# Designing a nanobody against a DUF3107 protein

The target is a DUF3107 domain-containing protein from Thermomonosporaceae.

Target sequence: MQVRIGVQNVPKELVVDTALSADEVQDALREALSGPDGVLVLKDRRAGRIVIPAGRVGYLEISEDEQRSVGFGTQYT

Starting nanobody, numbered sequentially along the chain: QVQLQESGGGLVQPGGSLRLSCAASGSIEYLASMGWYRQAPGKQRELVAAILRSGRTKYADSVKGRFTISRDNAKNTVYLQMNSLKPEDTAVYYCTAKSYIEDGDYWGQGTQVTVSS

Predicted structure:
Amino acid sequence: MQVRIGVQNVPKELVVDTALSADEVQDALREALSGPDGVLVLKDRRAGRIVIPAGRVGYLEISEDEQRSVGFGTQYT
Amino acid sequence: QVQLQESGGGLVQPGGSLRLSCAASGSIEYLASMGWYRQAPGKQRELVAAILRSGRTKYADSVKGRFTISRDNAKNTVYLQMNSLKPEDTAVYYCTAKSYIEDGDYWGQGTQVTVSS
Repeated sequence: MQVRIGVQNVPKELVVDTALSADEVQDALREALSGPDGVLVLKDRRAGRIVIPAGRVGYLEISEDEQRSVGFGTQYT
Repeated sequence: QVQLQESGGGLVQPGGSLRLSCAASGSIEYLASMGWYRQAPGKQRELVAAILRSGRTKYADSVKGRFTISRDNAKNTVYLQMNSLKPEDTAVYYCTAKSYIEDGDYWGQGTQVTVSS
């Protein structure tokens, strides 16, 4: 799954190919923002571990293939 | 680097209850999610329940209202409370975990749950 990350004051968007689901990526950011000095940590399949200070994250664009979601009706609540 | 140990399986009558436990050890700081899959003989493995690091949960439709997943952060242990058990719940139940920093999933050895009249 591809995640595009905007970092404050960095004009080039960072692109990560992660094995995590969209919900797991969103949860990772939520957890990173919940504490002081938190970091967003993701594994890119090619570049290895990506670490970004959570306070510098401007946005995540999460692209999930709809065909992967053919399973019956489960969502995190 | 992560080890998962399931316990709590067994034989139970229809309508009964069981509680499964899964203790995680090793490099557990970066676990993104934990959960349970099950596989009955001759069937494909299916998701039963999962819990995110934040505590958000999801369930297969076939177990909603009967099964509850929970987590004890101090013990790094995930539980599956299974109530109102039916013969169709008979399967090997596998604990699973996914890491932020590693490709692939971790799997336990599995624990047998048998619901028989």

All structures and binding effects described here are computed predictions, and none has been measured.

## The target's acidic helix and nearby strand

Problem: Round 1 combines Ser54→Arg and Tyr100→Leu in the binder. Ser54 hydrogen-bonds to target Asp27, while Tyr100 rests on target Leu20 and Ala28 and pairs backbones with Lys43. How does the variant compare with the starting design?

Solution: Predicted affinity rises, and this variant becomes the reference, the design on which further replacements are made and judged. Arg54 keeps a backbone hydrogen bond to target Asp27, lies along Asp27, Arg30 and Glu31, and forms a salt bridge with Glu31. Leu100 retains the backbone pairing. Binder Arg53 and Arg56 also gain salt bridges, to target Glu31 and Asp23 respectively. Added positive charge plausibly suits this acidic helix, though the effects of the two replacements cannot be separated.

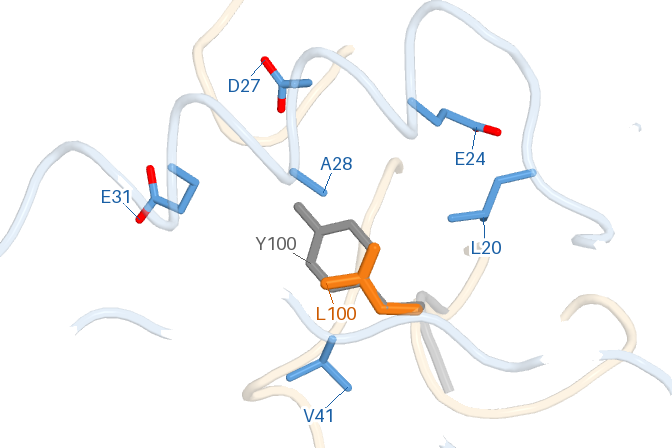
Binder Tyr100→Leu near target Leu20, Ala28 and Val41, with the old side chain gray, the new one orange and target residues blue. Throughout, dashed lines are the polar contacts of just the one model drawn; the discussion ignores those that don't recur across predictions.

Problem: Binder Tyr30 leans on target Val41, and binder Tyr59 only grazes target Thr74. What follows from Tyr30→Glu with Tyr59→Ile in round 2?

Solution: The pair is predicted to impair binding, so the reference stays. Ile59 still grazes Thr74, but Glu30 finds no lasting partner, and binder Ile101 also leaves target Val41. A charged glutamate is probably a poor cover for this hydrophobic spot.

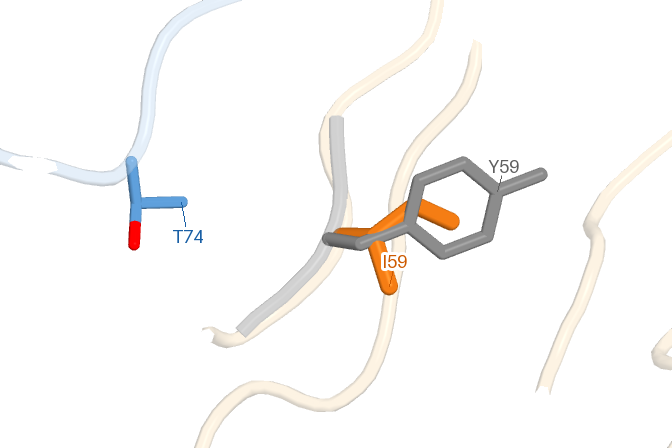
Binder Tyr59→Ile beside target Thr74.

Problem: Round 3 tries Arg54→Ser and Gly104→Pro. Binder Arg54 bridges to target Glu31, whereas Gly104 has no regular contact with the target. Does predicted affinity change?

Solution: It falls sharply, and neither replacement is kept. Ser54 hydrogen-bonds to target Asp27, but Glu31 loses its salt bridges to binder positions 53 and 54. That loss may contribute, as may a proline constraining CDR3.

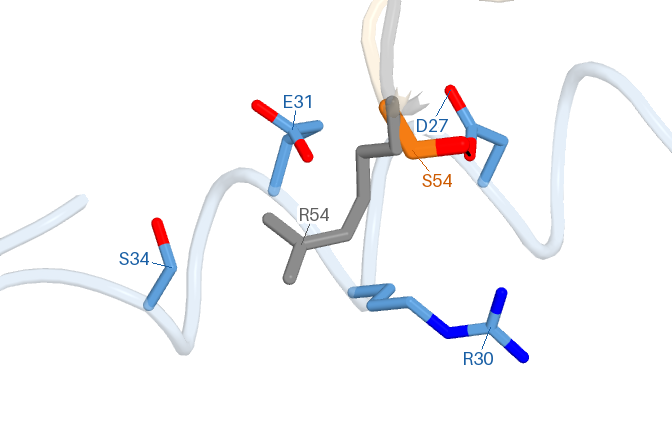
Binder Arg54→Ser with target Asp27, Arg30, Glu31 and Ser34.

Problem: Round 4 makes only Arg54→Tyr, where the binder lies against target Asp27, Arg30 and Glu31. How does an aromatic ring fare?

Solution: It is predicted to bind far worse, so Arg54 stays. No reliable bound arrangement emerges, leaving the new contacts unknown. A rigid, neutral ring presumably cannot match arginine's flexible reach toward Glu31.

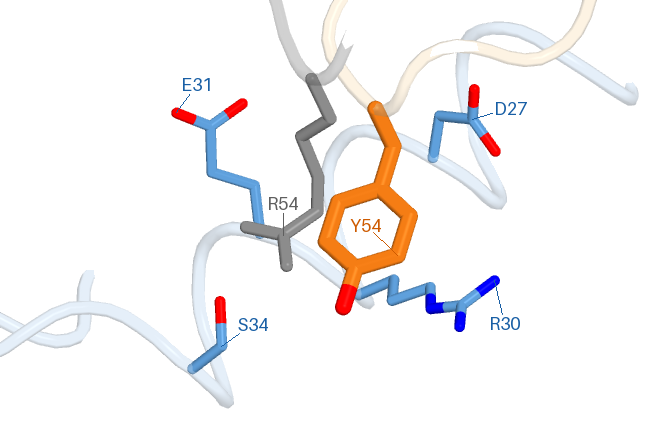
Binder Arg54→Tyr by target Asp27, Arg30 and Glu31.

## Charge pairs and the target's tail

Problem: Binder Arg56 forms a salt bridge with target Asp23, hydrogen-bonds to the Tyr76 backbone and rests against Tyr76 and Thr77. Binder Asp103 pairs with target Lys43. What do Arg56→Lys and Asp103→Glu do in round 5?

Solution: Predicted affinity is lower, and the reference stands. Lys56 still touches target Tyr76 and Thr77 but lacks arginine's polar links, while Glu103 leaves Lys43 to lie against target Arg45. Both charges are conserved, which suggests that shape and length matter at one or both sites.

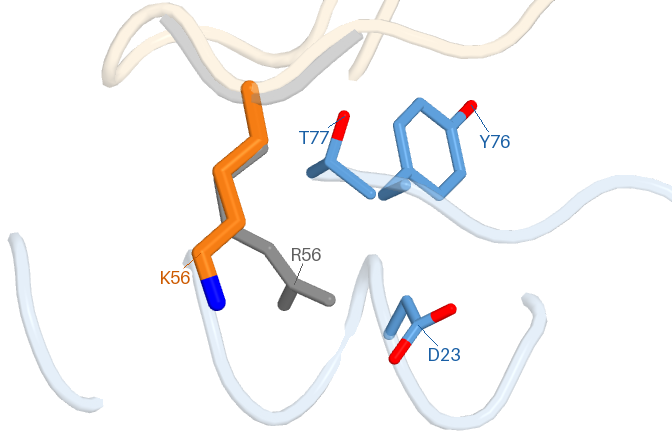
Binder Arg56→Lys among target Asp23, Tyr76 and Thr77.

Problem: Binder Arg53 makes a backbone hydrogen bond to target Asp27 and a salt bridge with Glu31. What is the effect of Arg53→Lys in round 6?

Solution: The replacement is predicted to be helpful and enters the reference. Lys53 keeps the backbone bond and still lies against Glu31, although the salt bridge is gone. The contacts do not explain the gain.

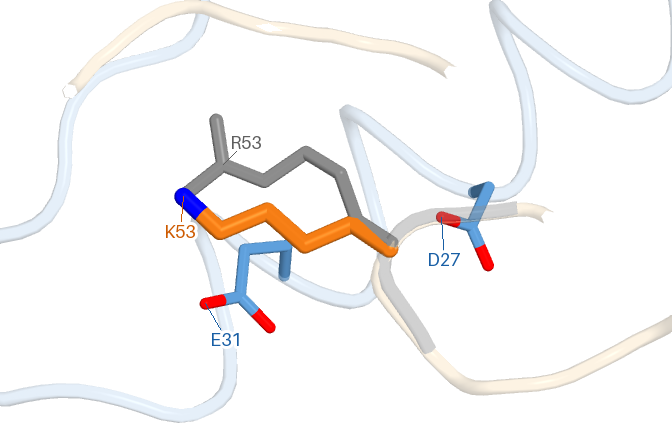
Binder Arg53→Lys next to target Asp27 and Glu31.

Problem: The methyl group of binder Ala50 sits against target Tyr76. What happens with Ala50→Thr in round 7?

Solution: Predicted affinity falls steeply, so alanine is retained. Thr50 holds no consistent contact with the target. Its larger, branched and more polar side chain probably fits poorly where the tyrosine ring settles.

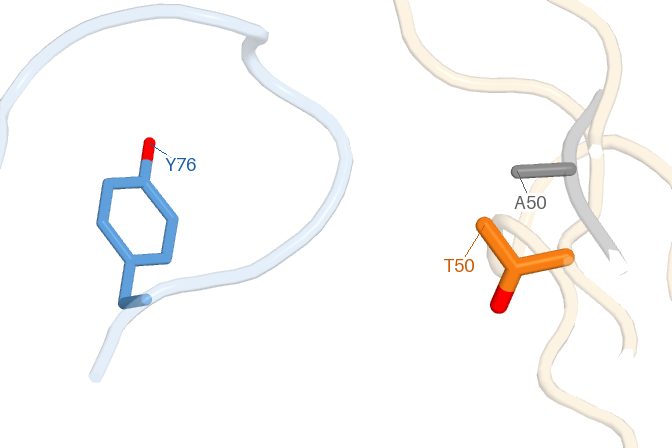
Binder Ala50→Thr and target Tyr76.

## Around the target's Glu24

Problem: Round 8 pairs Ala32→Thr with Ile101→Thr. Binder Ala32 brushes target Leu20 and Asp27, and binder Ile101 contacts target Val41 and Arg49. How does this compare with the reference?

Solution: It is predicted to bind better, and both replacements are carried forward. Thr32 adds a faint contact with target Glu24, and Thr101 keeps Arg49 while releasing Val41. Elsewhere, binder Lys64 gains a hydrogen bond to the backbone of target Gly73, and binder Lys98 settles against Glu24. A small shift in seating may be responsible, but neither replacement can be credited alone.

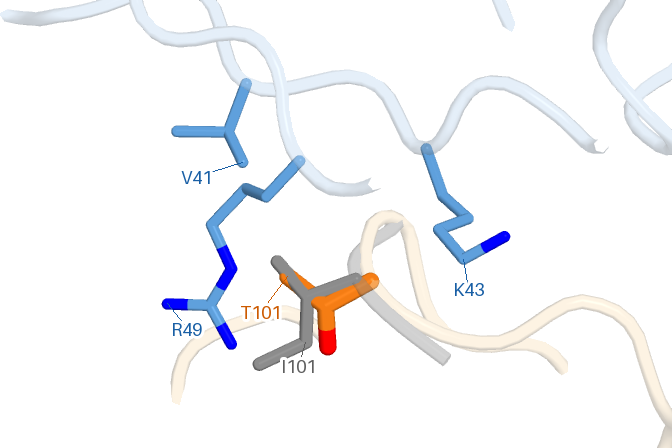
Binder Ile101→Thr near target Val41, Lys43 and Arg49.

Problem: Binder Leu52 nestles among target Asp23, Glu24, Asp27 and Tyr76, and binder Lys58 runs along target Thr74, Gln75 and Tyr76. What comes of Leu52→Met with Lys58→Val in round 9?

Solution: The pair is predicted to be very harmful and is dropped. The variant cannot be placed on the target with confidence. Both original residues touch Tyr76, so disturbing the seat of that ring is one possible cause.

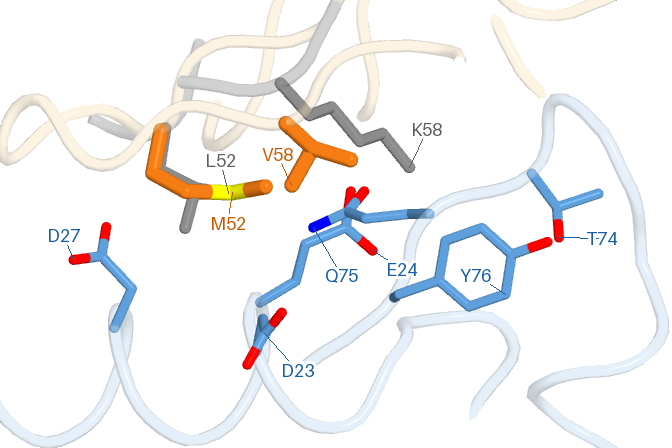
Binder Leu52→Met and Lys58→Val with target Asp23, Glu24, Asp27 and Thr74 through Tyr76.

Problem: Round 10 brings Tyr30→His and Ser33→Asn. Binder Tyr30 covers target Val41, and binder Ser33 hydrogen-bonds to target Glu24. What is the prediction?

Solution: Predicted affinity is much lower, and the reference is unchanged. The modelled complex is too uncertain to read. Asparagine may crowd Glu24, histidine may cover the valine less well, or both.

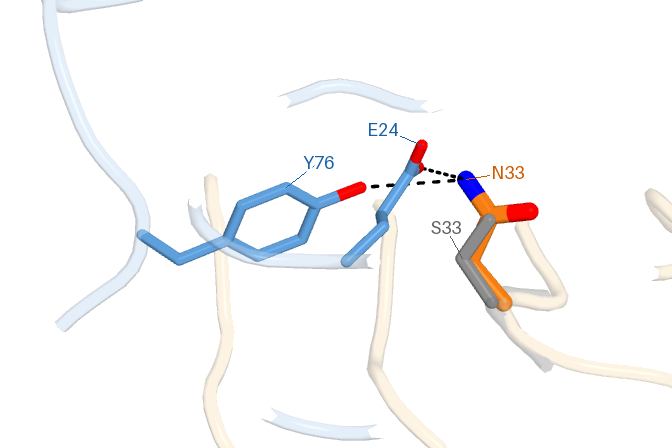
Binder Ser33→Asn beside target Glu24 and Tyr76.

Problem: Binder Arg54 pairs with target Glu31, while binder Lys98 lies against target Leu20 and Glu24, forming a salt bridge with the latter. How do Arg54→Ser and Lys98→Arg fare in round 11?

Solution: This variant is predicted to bind worse and is set aside. Ser54 bonds only to target Asp27. Arg98 preserves the Glu24 salt bridge but lacks lysine's close fit. Either loss could account for the result.

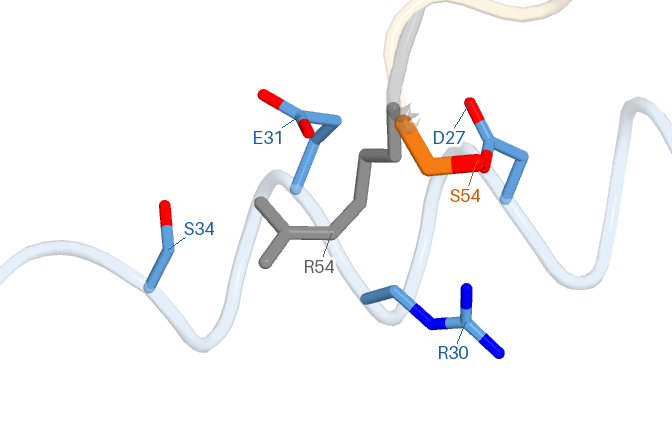
Binder Arg54→Ser facing target Asp27, Arg30 and Glu31.

Problem: Round 12 combines Ile51→Tyr and Lys98→Glu. Binder Ile51 just reaches target Tyr76, and binder Lys98 pairs with target Glu24. Which way does predicted affinity move?

Solution: It falls a long way, so the reference holds. There is no dependable structure to inspect. Repulsion between the new glutamate and target Glu24 is a likely factor, although the bulky Tyr51 could also distort CDR2.

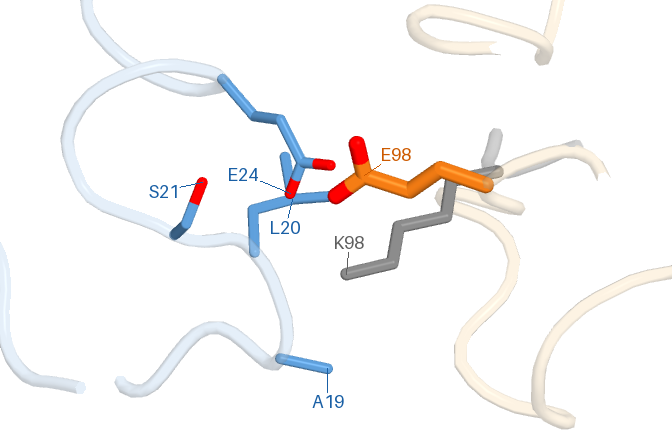
Binder Lys98→Glu, with the variant overlaid on the earlier design's pose, near target Ala19, Leu20, Ser21 and Glu24.

## The strand side and the CDR2 contacts

Problem: Binder Arg54 and Asp103 form salt bridges with target Glu31 and Lys43, respectively. What do Arg54→Lys and Asp103→Phe produce in round 13?

Solution: They are predicted to impair binding severely and are not kept. Lys54 maintains the Glu31 bridge but loses the backbone bond to target Asp27 and the contact with Arg30. Phe103 trades Lys43 for target Thr18, Ala19, Asp44 and Arg45, and binder Leu100 picks up target Val41. The new packing apparently cannot make up for the lost polar links.

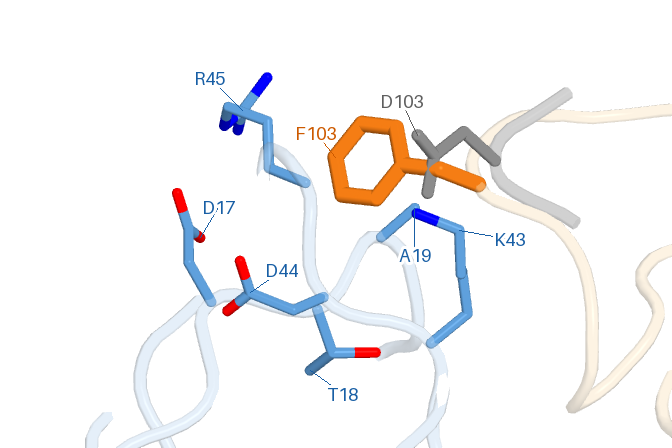
Binder Asp103→Phe among target Thr18, Ala19, Lys43, Asp44 and Arg45.

Problem: Round 14 tries Tyr30→Gly and Arg54→Ser, at the binder's contacts with target Val41 and with Asp27, Arg30 and Glu31, respectively. What is the outcome?

Solution: Predicted affinity is far lower, leaving the reference in place. Gly30 makes no sustained contact, and Ser54 has just a hydrogen bond to Asp27. The fall exceeds that of round 11, which also included Ser54, hinting that removing the tyrosine carries its own cost.

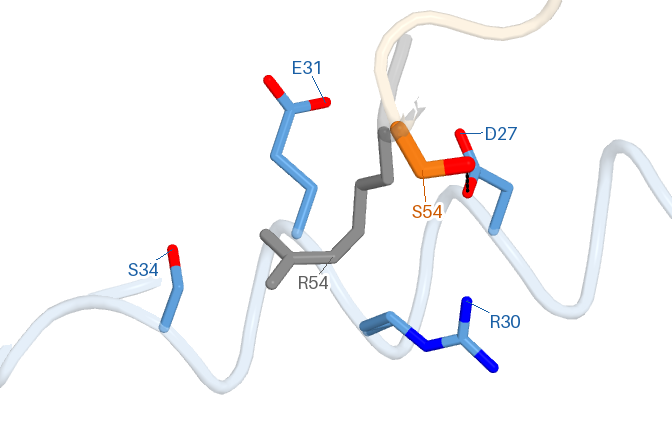
Binder Arg54→Ser alongside target Asp27, Arg30, Glu31 and Ser34.

Problem: Binder Tyr30 meets target Val41, and binder Leu52 sits between the target's helix and Tyr76. How does round 15, Tyr30→Ser with Leu52→Met, turn out?

Solution: The variant is predicted to bind much worse and is discarded. Its position on the target is uncertain. Met52 also featured in round 9, so leucine's branched shape may matter, but losing the ring at binder position 30 is also a plausible cause.

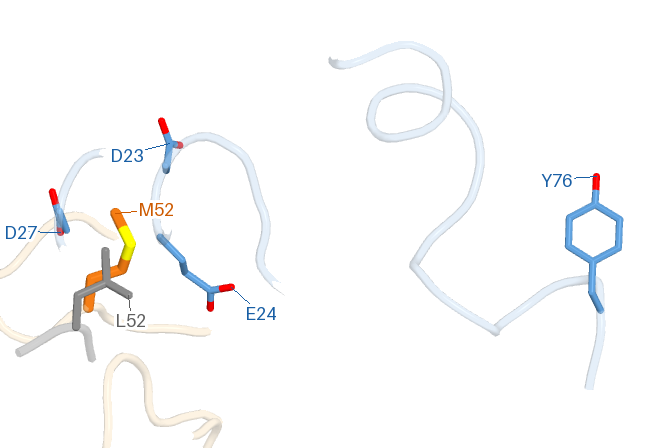
Binder Leu52→Met amid target Asp23, Glu24, Asp27 and Tyr76.

Problem: In the reference, binder Leu100 touches target Ala28 and pairs backbones with Lys43. What does Leu100→Trp do in round 16?

Solution: It is predicted to be strongly harmful, so leucine stays. No trustworthy complex is obtained. The site accommodates tyrosine and leucine, but tryptophan's fused rings may be too wide for the space between the target's helix and strand.

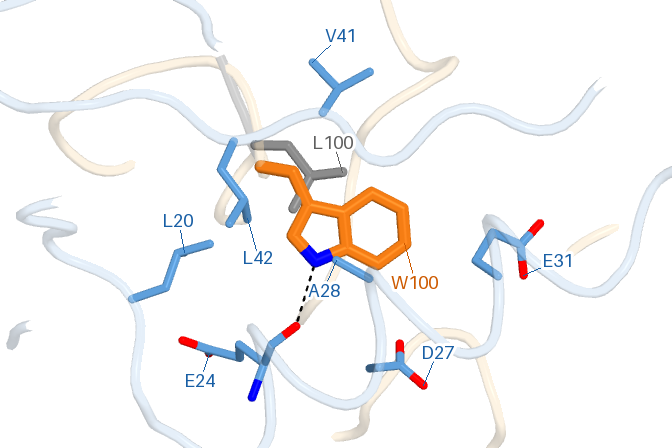
Binder Leu100→Trp surrounded by target Leu20, Glu24, Ala28, Glu31 and Val41.

Problem: Binder Arg56 links target Asp23 to the tail residues Tyr76 and Thr77. What is expected of Arg56→Ile in round 17?

Solution: Predicted affinity falls greatly, and arginine is retained. Ile56 merely skims target Arg30. Binder Thr57 loses its backbone pairing with Thr77, and binder Lys58 releases target Thr74 and Gln75, though binder Lys53 gains a salt bridge with target Glu31. Arginine appears to hold the tail in place, a role that lysine only partly fills in round 5.

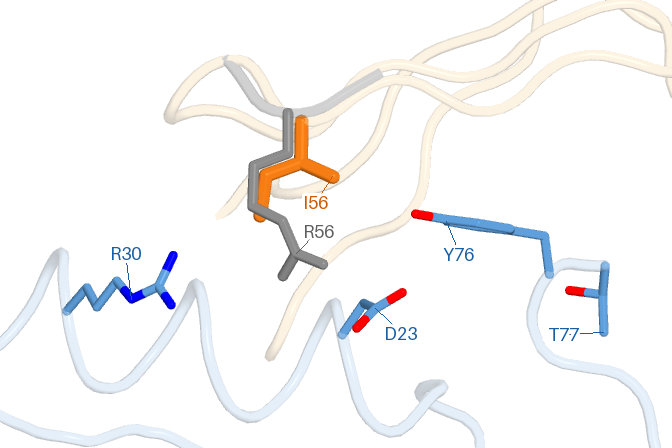
Binder Arg56→Ile with target Asp23, Arg30, Tyr76 and Thr77.

Problem: Round 18 joins Leu52→Arg and Thr57→Ala. Binder Leu52 contacts target Asp23, Glu24, Asp27 and Tyr76, and binder Thr57 pairs backbones with target Thr77. How does the variant fare?

Solution: It is predicted to bind far worse and is not adopted. No convincing binding arrangement is found. Alanine could in principle keep the backbone bond, so suspicion falls more on Arg52, which may be too long for this site despite the acids around it.

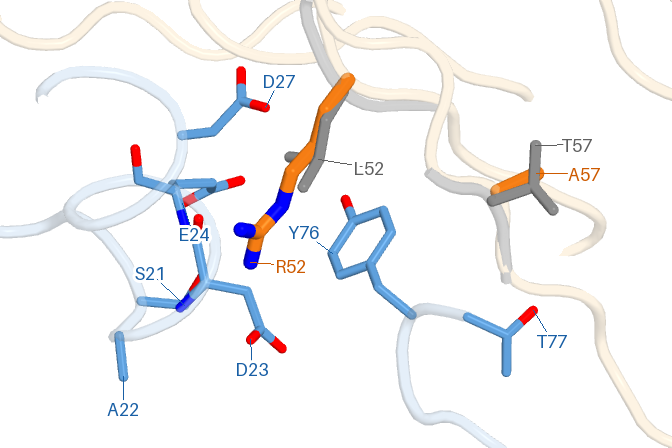
Binder Leu52→Arg and Thr57→Ala, with the variant overlaid on the earlier design's pose, near target Asp23, Glu24, Asp27, Tyr76 and Thr77.

## The whole interface

The best design is the reference from round 8, carrying Ala32→Thr, Arg53→Lys, Ser54→Arg, Tyr100→Leu and Ile101→Thr. Its predicted affinity is far higher than that of the starting nanobody, and its interface is modelled with confidence.

Final sequence: QVQLQESGGGLVQPGGSLRLSCAASGSIEYLTSMGWYRQAPGKQRELVAAILKRGRTKYADSVKGRFTISRDNAKNTVYLQMNSLKPEDTAVYYCTAKSLTEDGDYWGQGTQVTVSS

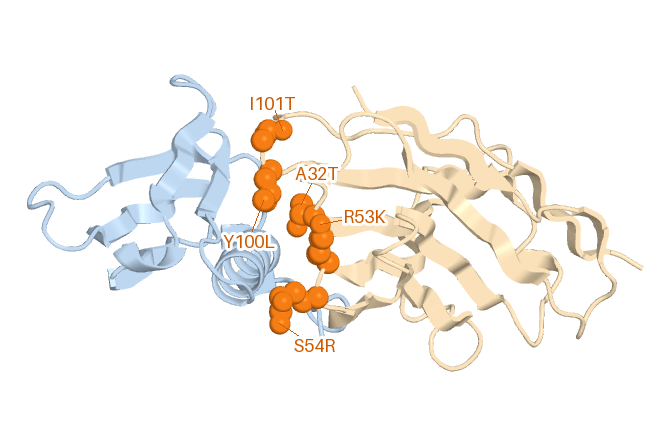
The whole final complex, with the target pale blue, the binder pale orange and side chains that differ from the start as orange spheres.

The predictions favor long, positively charged binder side chains along the target's acidic helix: Arg54 for Glu31, Arg56 for Asp23 and the tail, and Lys98 for Glu24, which also takes a hydrogen bond from the binder's small Ser33. Charge alone does not decide the choice, since lysine is preferred to arginine at binder position 53.

Around target Tyr76, they favor a close-fitting seat made of the binder's small Ala50, branched Leu52 and long Lys58, with Thr57 pairing to the tail's backbone. On the strand side, the favored design places binder Tyr30 on target Val41, a medium-sized Leu100 by target Ala28, Thr101 on target Arg49 and a short, acidic Asp103 opposite target Lys43.

The clearest things to avoid in the binder, each tested alone, are Thr50, Tyr54, Ile56 and Trp100. Paired replacements argue more tentatively against changing Tyr30, Leu52 or Asp103, returning to serine at position 54, or reversing the charge of Lys98.